# Substitutions in a minibinder against an S1 motif domain

The target is the S1 motif domain of 4-hydroxy-3-methylbut-2-enyl diphosphate reductase from Fusobacterium nucleatum subsp. nucleatum.

Target sequence: DDEIEGIVTKVLPYGAFVEIKPGVEGLVHISDFSWTKKKVNVADYVKEREKIKVRITDLHPEDRKLKLGIK

Starting binder: GEVITIEANGKKVTLVKDEDEYHTTYYQLDEESVFIITKYPTKTKWRLKKFDPKDRSLTYLKDDVSKDDAIEYIKKIL

Folding the sequences together gives this model.
């Protein structure tokens, strides 16, 4: 549950890629930017090259799997 | 933008190109089972990732492969 700083590398309709270490990216899902069921625009919350704080909510290096969140 | 259609095993996925000065990315538009292939400007090879919206995880399926190899892998697992 550690909070770390990452850099937004790509903004997509369903979320944003965030690089937390060189070559290590996770995706913050669009639902983490809003607690409502309404669709939101990810670009209204983050921009490419922006530093943001994220949490590593699951890390499976052997499966090459990473889960990031903001909440 | 450019579109890639991948068909195999009776299934069809469509990836849309998004390119800027940092990345060339092909990504699936809907959230069901999202394949992403990305090339960084300093690299000649591609990376294939899959986002699972159910558990919100990003899995690195292939690194350092050609674009065609990434597409062929998607066909295998469709």
């Amino acid at each position: 549950d550690d909070e770390i700083e990452g850099i937004v590398t790509k903004v997509l309709p369903y979320g944003a890629f965030v690089e937390i270490k060189p070559g290590v990216e996770g995706l913050v899902h669009i639902s983490d930017f809003s607690w409502t069921k309404k669709k939101v625009n990810v670009a209204d919350y983050v921009k490419e090259r922006e530093k943001i704080k994220v949490r590593i909510t699951d890390l499976h290096p052997e499966d090459r799997k990473l889960k990031l969140g903001i909440k | 933008g450019e579109v890639i259609t991948i068909e195999a095993n009776g299934k069809k996925v469509t990836l849309v190109k998004d390119e800027d000065e940092y990345h060339t990315t092909y990504y699936q538009l809907d959230e069901e089972s999202v394949f992403i292939i990305t090339k960084y400007p300093t690299k000649t090879k591609w990376r294939l990732k899959k986002f699972d919206p159910k558990d919100r995880s990003l899995t690195y399926l292939k690194d350092d492969v050609s674009k065609d190899d990434a597409i062929e892998y998607i066909k295998k697992i469709l």

Every structure and binding effect here is computed rather than measured.

## Asp20Gln/Leu58Ile/Tyr60Phe

With Asp20Gln/Leu58Ile/Tyr60Phe, the predicted hold on the target is neither tighter nor looser. Binder Gln20 gives up a salt bridge with target Lys10 but escapes the like charge of target Glu48, possibly an even trade. Binder Ile58 and Phe60 keep the backbone hydrogen bonds to target Leu66 and Arg64. The starting design remains the incumbent, the best so far.

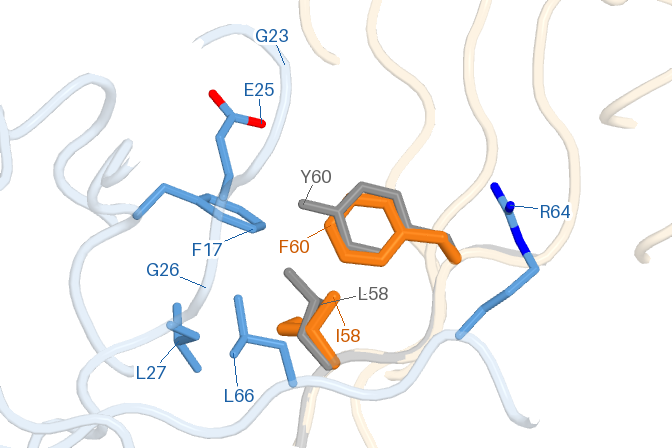
Leu58Ile/Tyr60Phe, with old side chains gray, new ones orange and target residues, including Phe17, Arg64 and Leu66, blue. Throughout, dashed lines are the polar contacts of just the one model drawn; the description keeps to bonds found in a majority of the models.

## Phe51Tyr/Asp55Phe/Leu58Trp

Model output for Phe51Tyr/Asp55Phe/Leu58Trp: impaired binding. In the incumbent, Phe51 lies against target Leu27 and His29, and binder Leu58 against target Phe17 and Gly26. Larger side chains may crowd this patch, but the mutant cannot be placed reliably and is dropped.

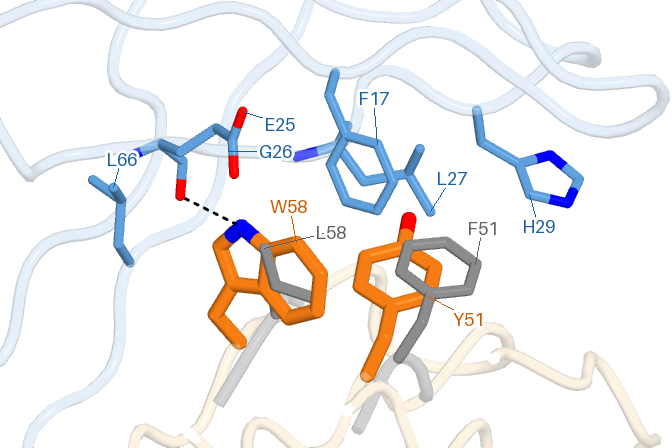
Leu58Trp/Phe51Tyr with target Phe17, Leu27 and His29.

## Glu31Val/Tyr40Met/Leu58Ala

The predicted effect of Glu31Val/Tyr40Met/Leu58Ala is that binding gets neither stronger nor weaker. Binder Met40 loses a hydrogen bond to target Glu25, and binder Ala58 keeps only its backbone bond. New packing by binder Leu29, Ile36 and Phe51 around target Pro13 and Tyr14 may compensate. The incumbent stays.

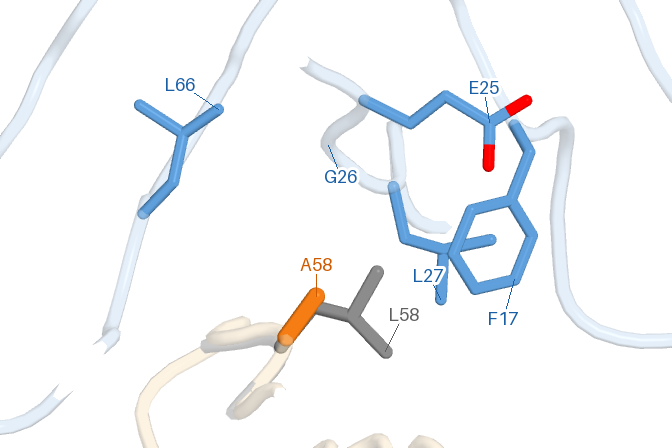
Leu58Ala with target Phe17, Gly26 and Leu66.

## Arg47Thr/Tyr60Asn

Our model estimates that Arg47Thr/Tyr60Asn leaves binding about the same, so neither is kept. Hydrogen bonds to the backbone of target Gly23 and Glu25 disappear, while binder Asn60 retains its backbone bonds to target Arg64. The ring at binder position 60 seems dispensable.

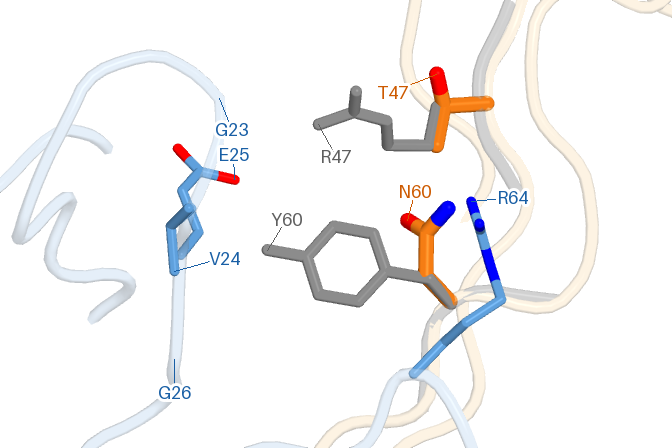
Tyr60Asn/Arg47Thr with target Gly23, Glu25 and Arg64.

## Asp20Pro/Phe51Met/Leu58Ile

With Asp20Pro/Phe51Met/Leu58Ile, the predicted hold is looser, and the incumbent stays. No dependable structure emerges to explain why. Leu58Ile was tolerated earlier, so suspicion falls on placing proline in a binder strand or removing the ring beside target Leu27 and His29.

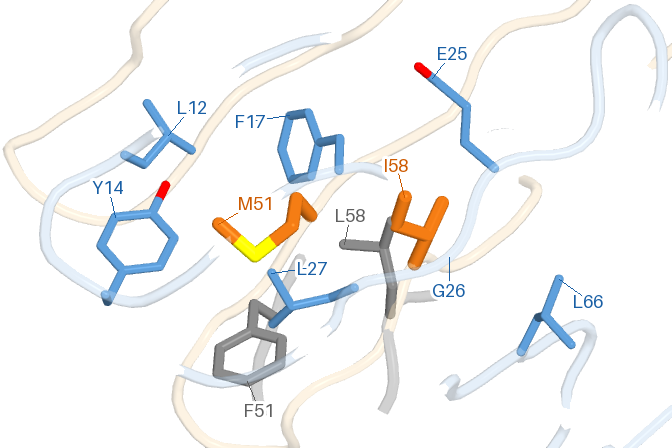
Leu58Ile/Phe51Met with target Tyr14, Phe17 and Leu27.

## Pro53His/Tyr60Leu

Model output for Pro53His/Tyr60Leu: improved binding. In a binder loop where proline makes no lasting contact, His53 rests against target Tyr14 and hydrogen-bonds to target His29. Binder Leu60 holds target Arg64 but releases target Glu25, which now pairs with binder Arg47. Binder Asp63 loses its salt bridge to target Arg64. Histidine's polar ring plausibly drives the gain, though neither substitution is tested alone. This mutant becomes the incumbent.

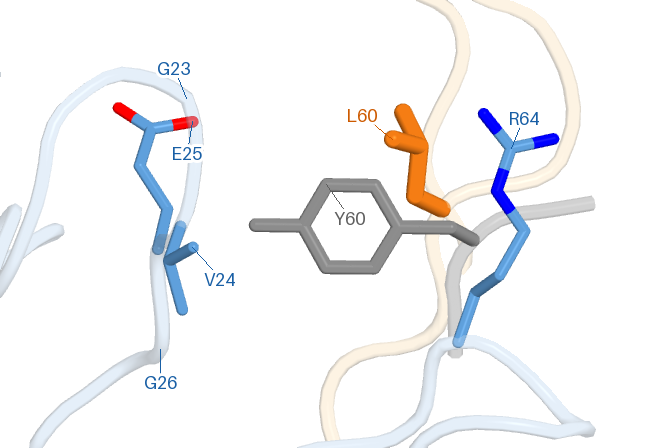
Tyr60Leu with target Glu25 and Arg64.

## Tyr40Arg/Lys49His

The expected effect of Tyr40Arg/Lys49His is that binding gets stronger, and both are carried forward. Binder His49 still touches target Phe17, and binder Arg47 regains its hydrogen bond to target Gly23. Yet both substituted positions lose their bonds to target Glu25, so the contacts do not readily explain the gain.

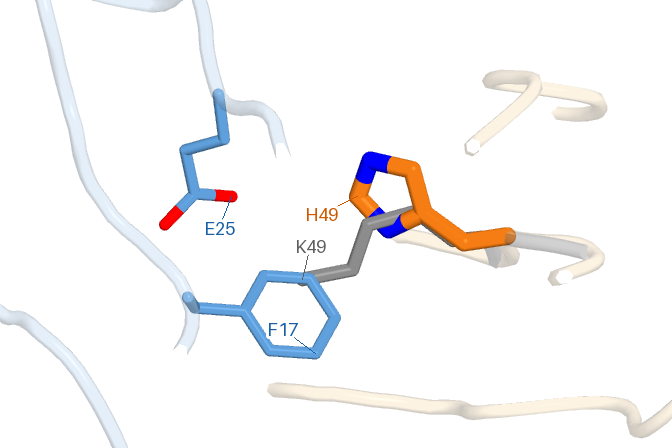
Lys49His with target Phe17 and Glu25.

## Asp20Ile/Arg56Ser/Leu61Phe

Our model estimates that Asp20Ile/Arg56Ser/Leu61Phe diminishes binding. The short binder Ser56 only grazes target His29 and loses arginine's bonds to target Ser31 and Asp32. Target Lys10 also loses its salt bridges with binder positions 18 and 20, while binder position 61 stays marginal. Either set of losses could be responsible, and the incumbent stands.

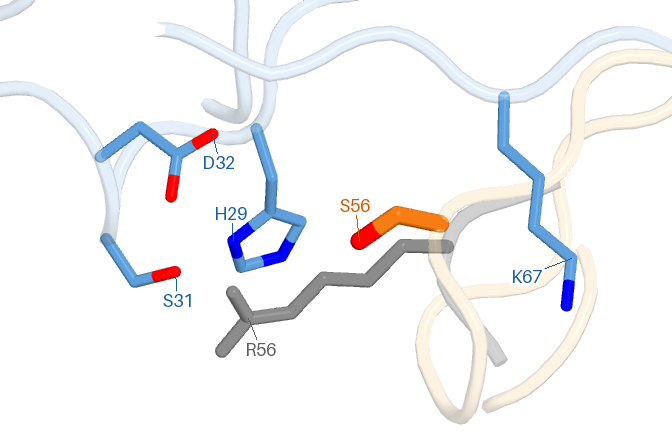
Arg56Ser with target His29, Ser31 and Asp32.

## Tyr27Trp/Val34Tyr

With Tyr27Trp/Val34Tyr, the predicted hold is far looser. Both new rings reach target Tyr14, but binder positions 27 and 36 lose target Leu12, and the backbone of binder Gln28 loses its hydrogen bond to target Tyr14. The added bulk may push this target loop off the binder's sheet. Neither is kept.

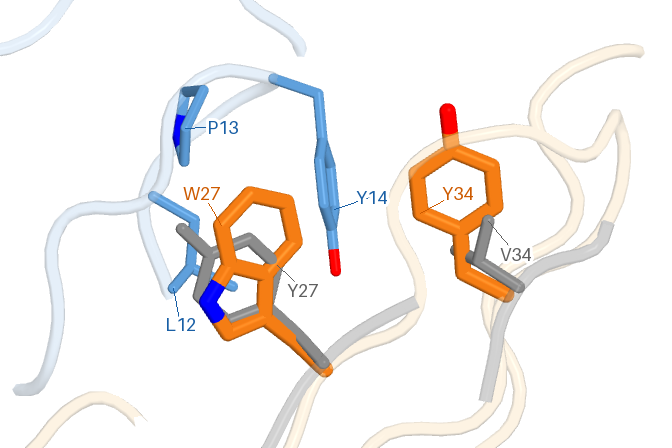
Tyr27Trp/Val34Tyr with target Leu12, Pro13 and Tyr14.

## Ile36Met/Leu58Tyr/Thr59Asn

Model output for Ile36Met/Leu58Tyr/Thr59Asn: severely impaired binding. The mutant has no trustworthy placement and is discarded. In the incumbent, Ile36 and Leu58 both touch target Phe17. As with tryptophan, a large ring at binder position 58 may not fit, although the accompanying substitutions could contribute.

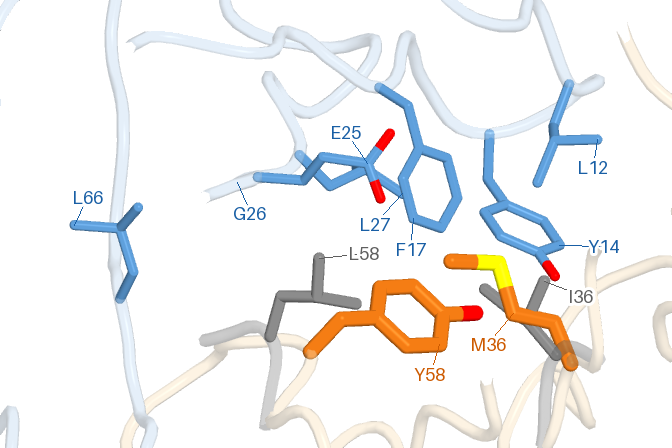
Leu58Tyr/Ile36Met laid onto the earlier design's pose, with target Tyr14, Phe17 and Leu27.

## His23Asn/Leu29Glu/Arg56His

The predicted effect of His23Asn/Leu29Glu/Arg56His is that binding gets stronger. Binder Asn23 keeps the hydrogen bond to the backbone of target Thr9, adds one to target Glu48 and lies against target Lys10, which gains a bond from the backbone of binder Asp18. Binder Glu29 leaves target Tyr14, and binder His56 retains only target His29. The richer polar network may outweigh these losses. All three enter the incumbent.

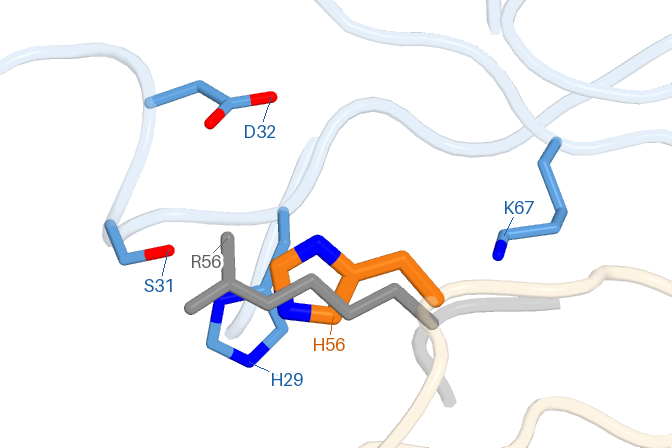
Arg56His with target His29, Ser31 and Asp32.

## Glu31Ser/Val34Pro/Thr38Asn

Our model estimates that Glu31Ser/Val34Pro/Thr38Asn leaves binding essentially unchanged. Binder Pro34 meets target Tyr14 as valine does, and binder positions 31 and 38 make no lasting contact before or after. The incumbent stays.

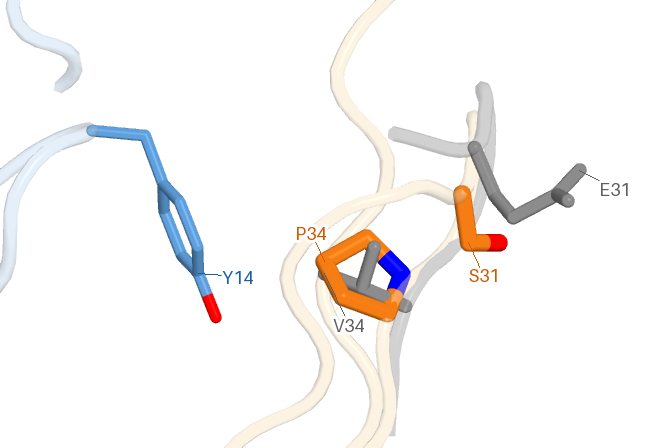
Val34Pro/Glu31Ser with target Tyr14.

## Val34Pro/Thr38Asn

With Val34Pro/Thr38Asn, the predicted hold is neither tighter nor looser, suggesting that Glu31Ser matters little. Both mutants lose the bond from the backbone of binder Asp18 to target Lys10 without evident cost. This pair is also set aside.

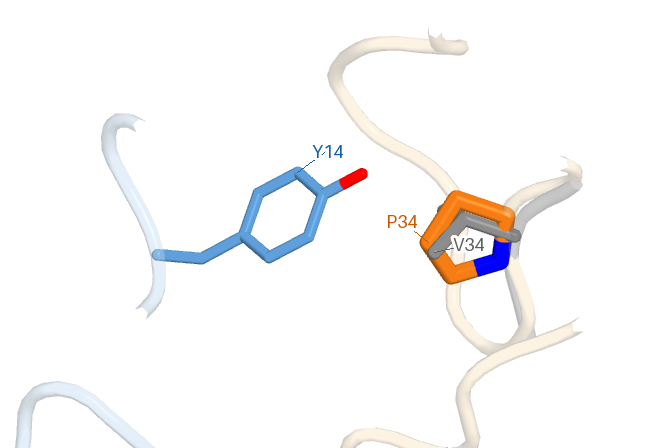
Val34Pro with target Tyr14.

## Arg40Leu/His56Asp

Model output for Arg40Leu/His56Asp: greatly impaired binding. In the current incumbent, Arg40 forms a salt bridge with target Glu25, which leucine cannot. Binder Asp56 still touches target His29, but target Asp32 may repel it. Hydrogen bonds to target Glu48 and Gly23 also vanish. Neither substitution is kept.

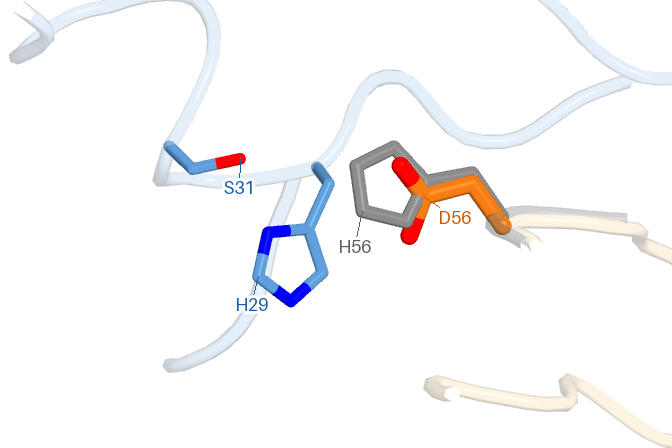
His56Asp with target His29 and Ser31.

## Thr5Ile/Asp63Val

The expected effect of Thr5Ile/Asp63Val is that binding gets neither stronger nor weaker. Binder position 5 makes no lasting contact, and binder position 63 only brushes target Arg64. Bonds to target Glu48 and Glu25 lapse elsewhere, apparently at little cost. The incumbent stays.

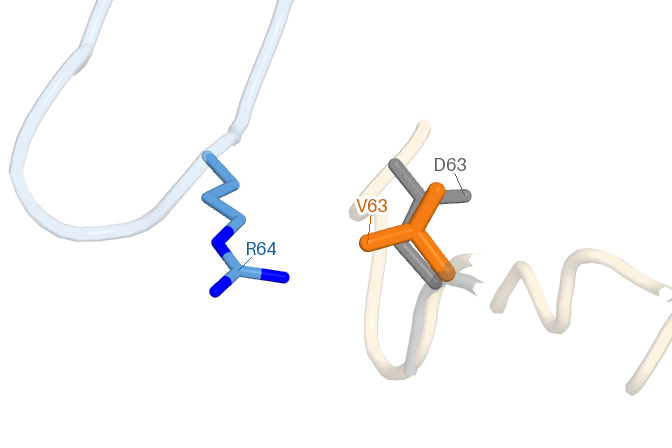
Asp63Val with target Arg64.

## Asn23Tyr/Gln28Tyr

Our model estimates that Asn23Tyr/Gln28Tyr sharply diminishes binding. Binder Tyr23 trades hydrogen bonds with target Thr9 and Glu48 for one with target Glu25, and binder Tyr28 loses the backbone bond to target Tyr14. Binder Ile36, Phe51 and His53 also lose contacts, suggesting a wider shift. The mutant is dropped.

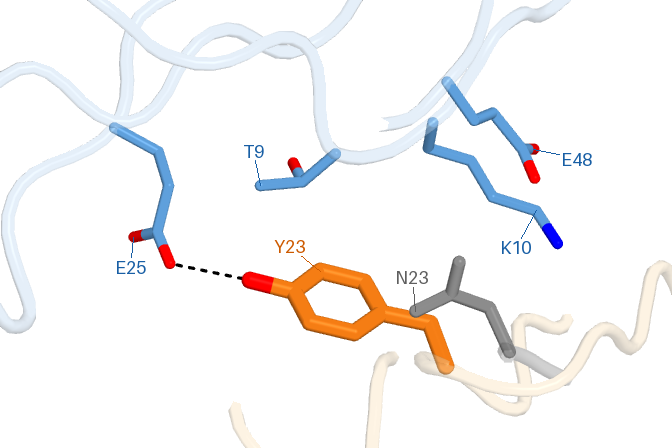
Asn23Tyr with target Thr9, Glu25 and Glu48.

## The final incumbent

The best design carries His23Asn/Leu29Glu/Tyr40Arg/Lys49His/Pro53His/Arg56His/Tyr60Leu and is predicted to bind far better than the start.

Final binder: GEVITIEANGKKVTLVKDEDEYNTTYYQEDEESVFIITKRPTKTKWRLHKFDHKDHSLTLLKDDVSKDDAIEYIKKIL

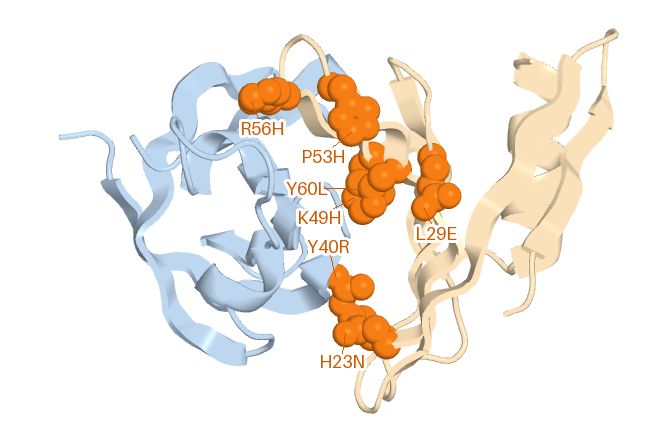
The final complex, with the target pale blue, the binder pale orange and side chains that differ from the start as orange spheres.

## What this target wants

The predictions favor a binder sheet that covers target Leu12, Tyr14, Phe17 and Leu27 with snug, largely nonpolar side chains: binder Tyr27, Val34, Ile36, Phe51 and Leu58. Binder positions 58 and 60 pair through their backbones with target Leu66 and Arg64 and tolerate smaller side chains.

Around that core, they favor histidines at binder positions 49, 53 and 56, beside the rings of target Phe17, Tyr14 and His29. A small amide suits binder position 23, between target Thr9 and Glu48. The best design also offers acidic Asp18 and Asp20 to target Lys10, and its own Arg40 and Arg47 to target Glu25.

The predictions disfavor mutants with larger rings at binder positions 23, 27, 28, 34 or 58, or with serine or aspartate at 56. Because substitutions come in groups, each of these preferences remains an inference.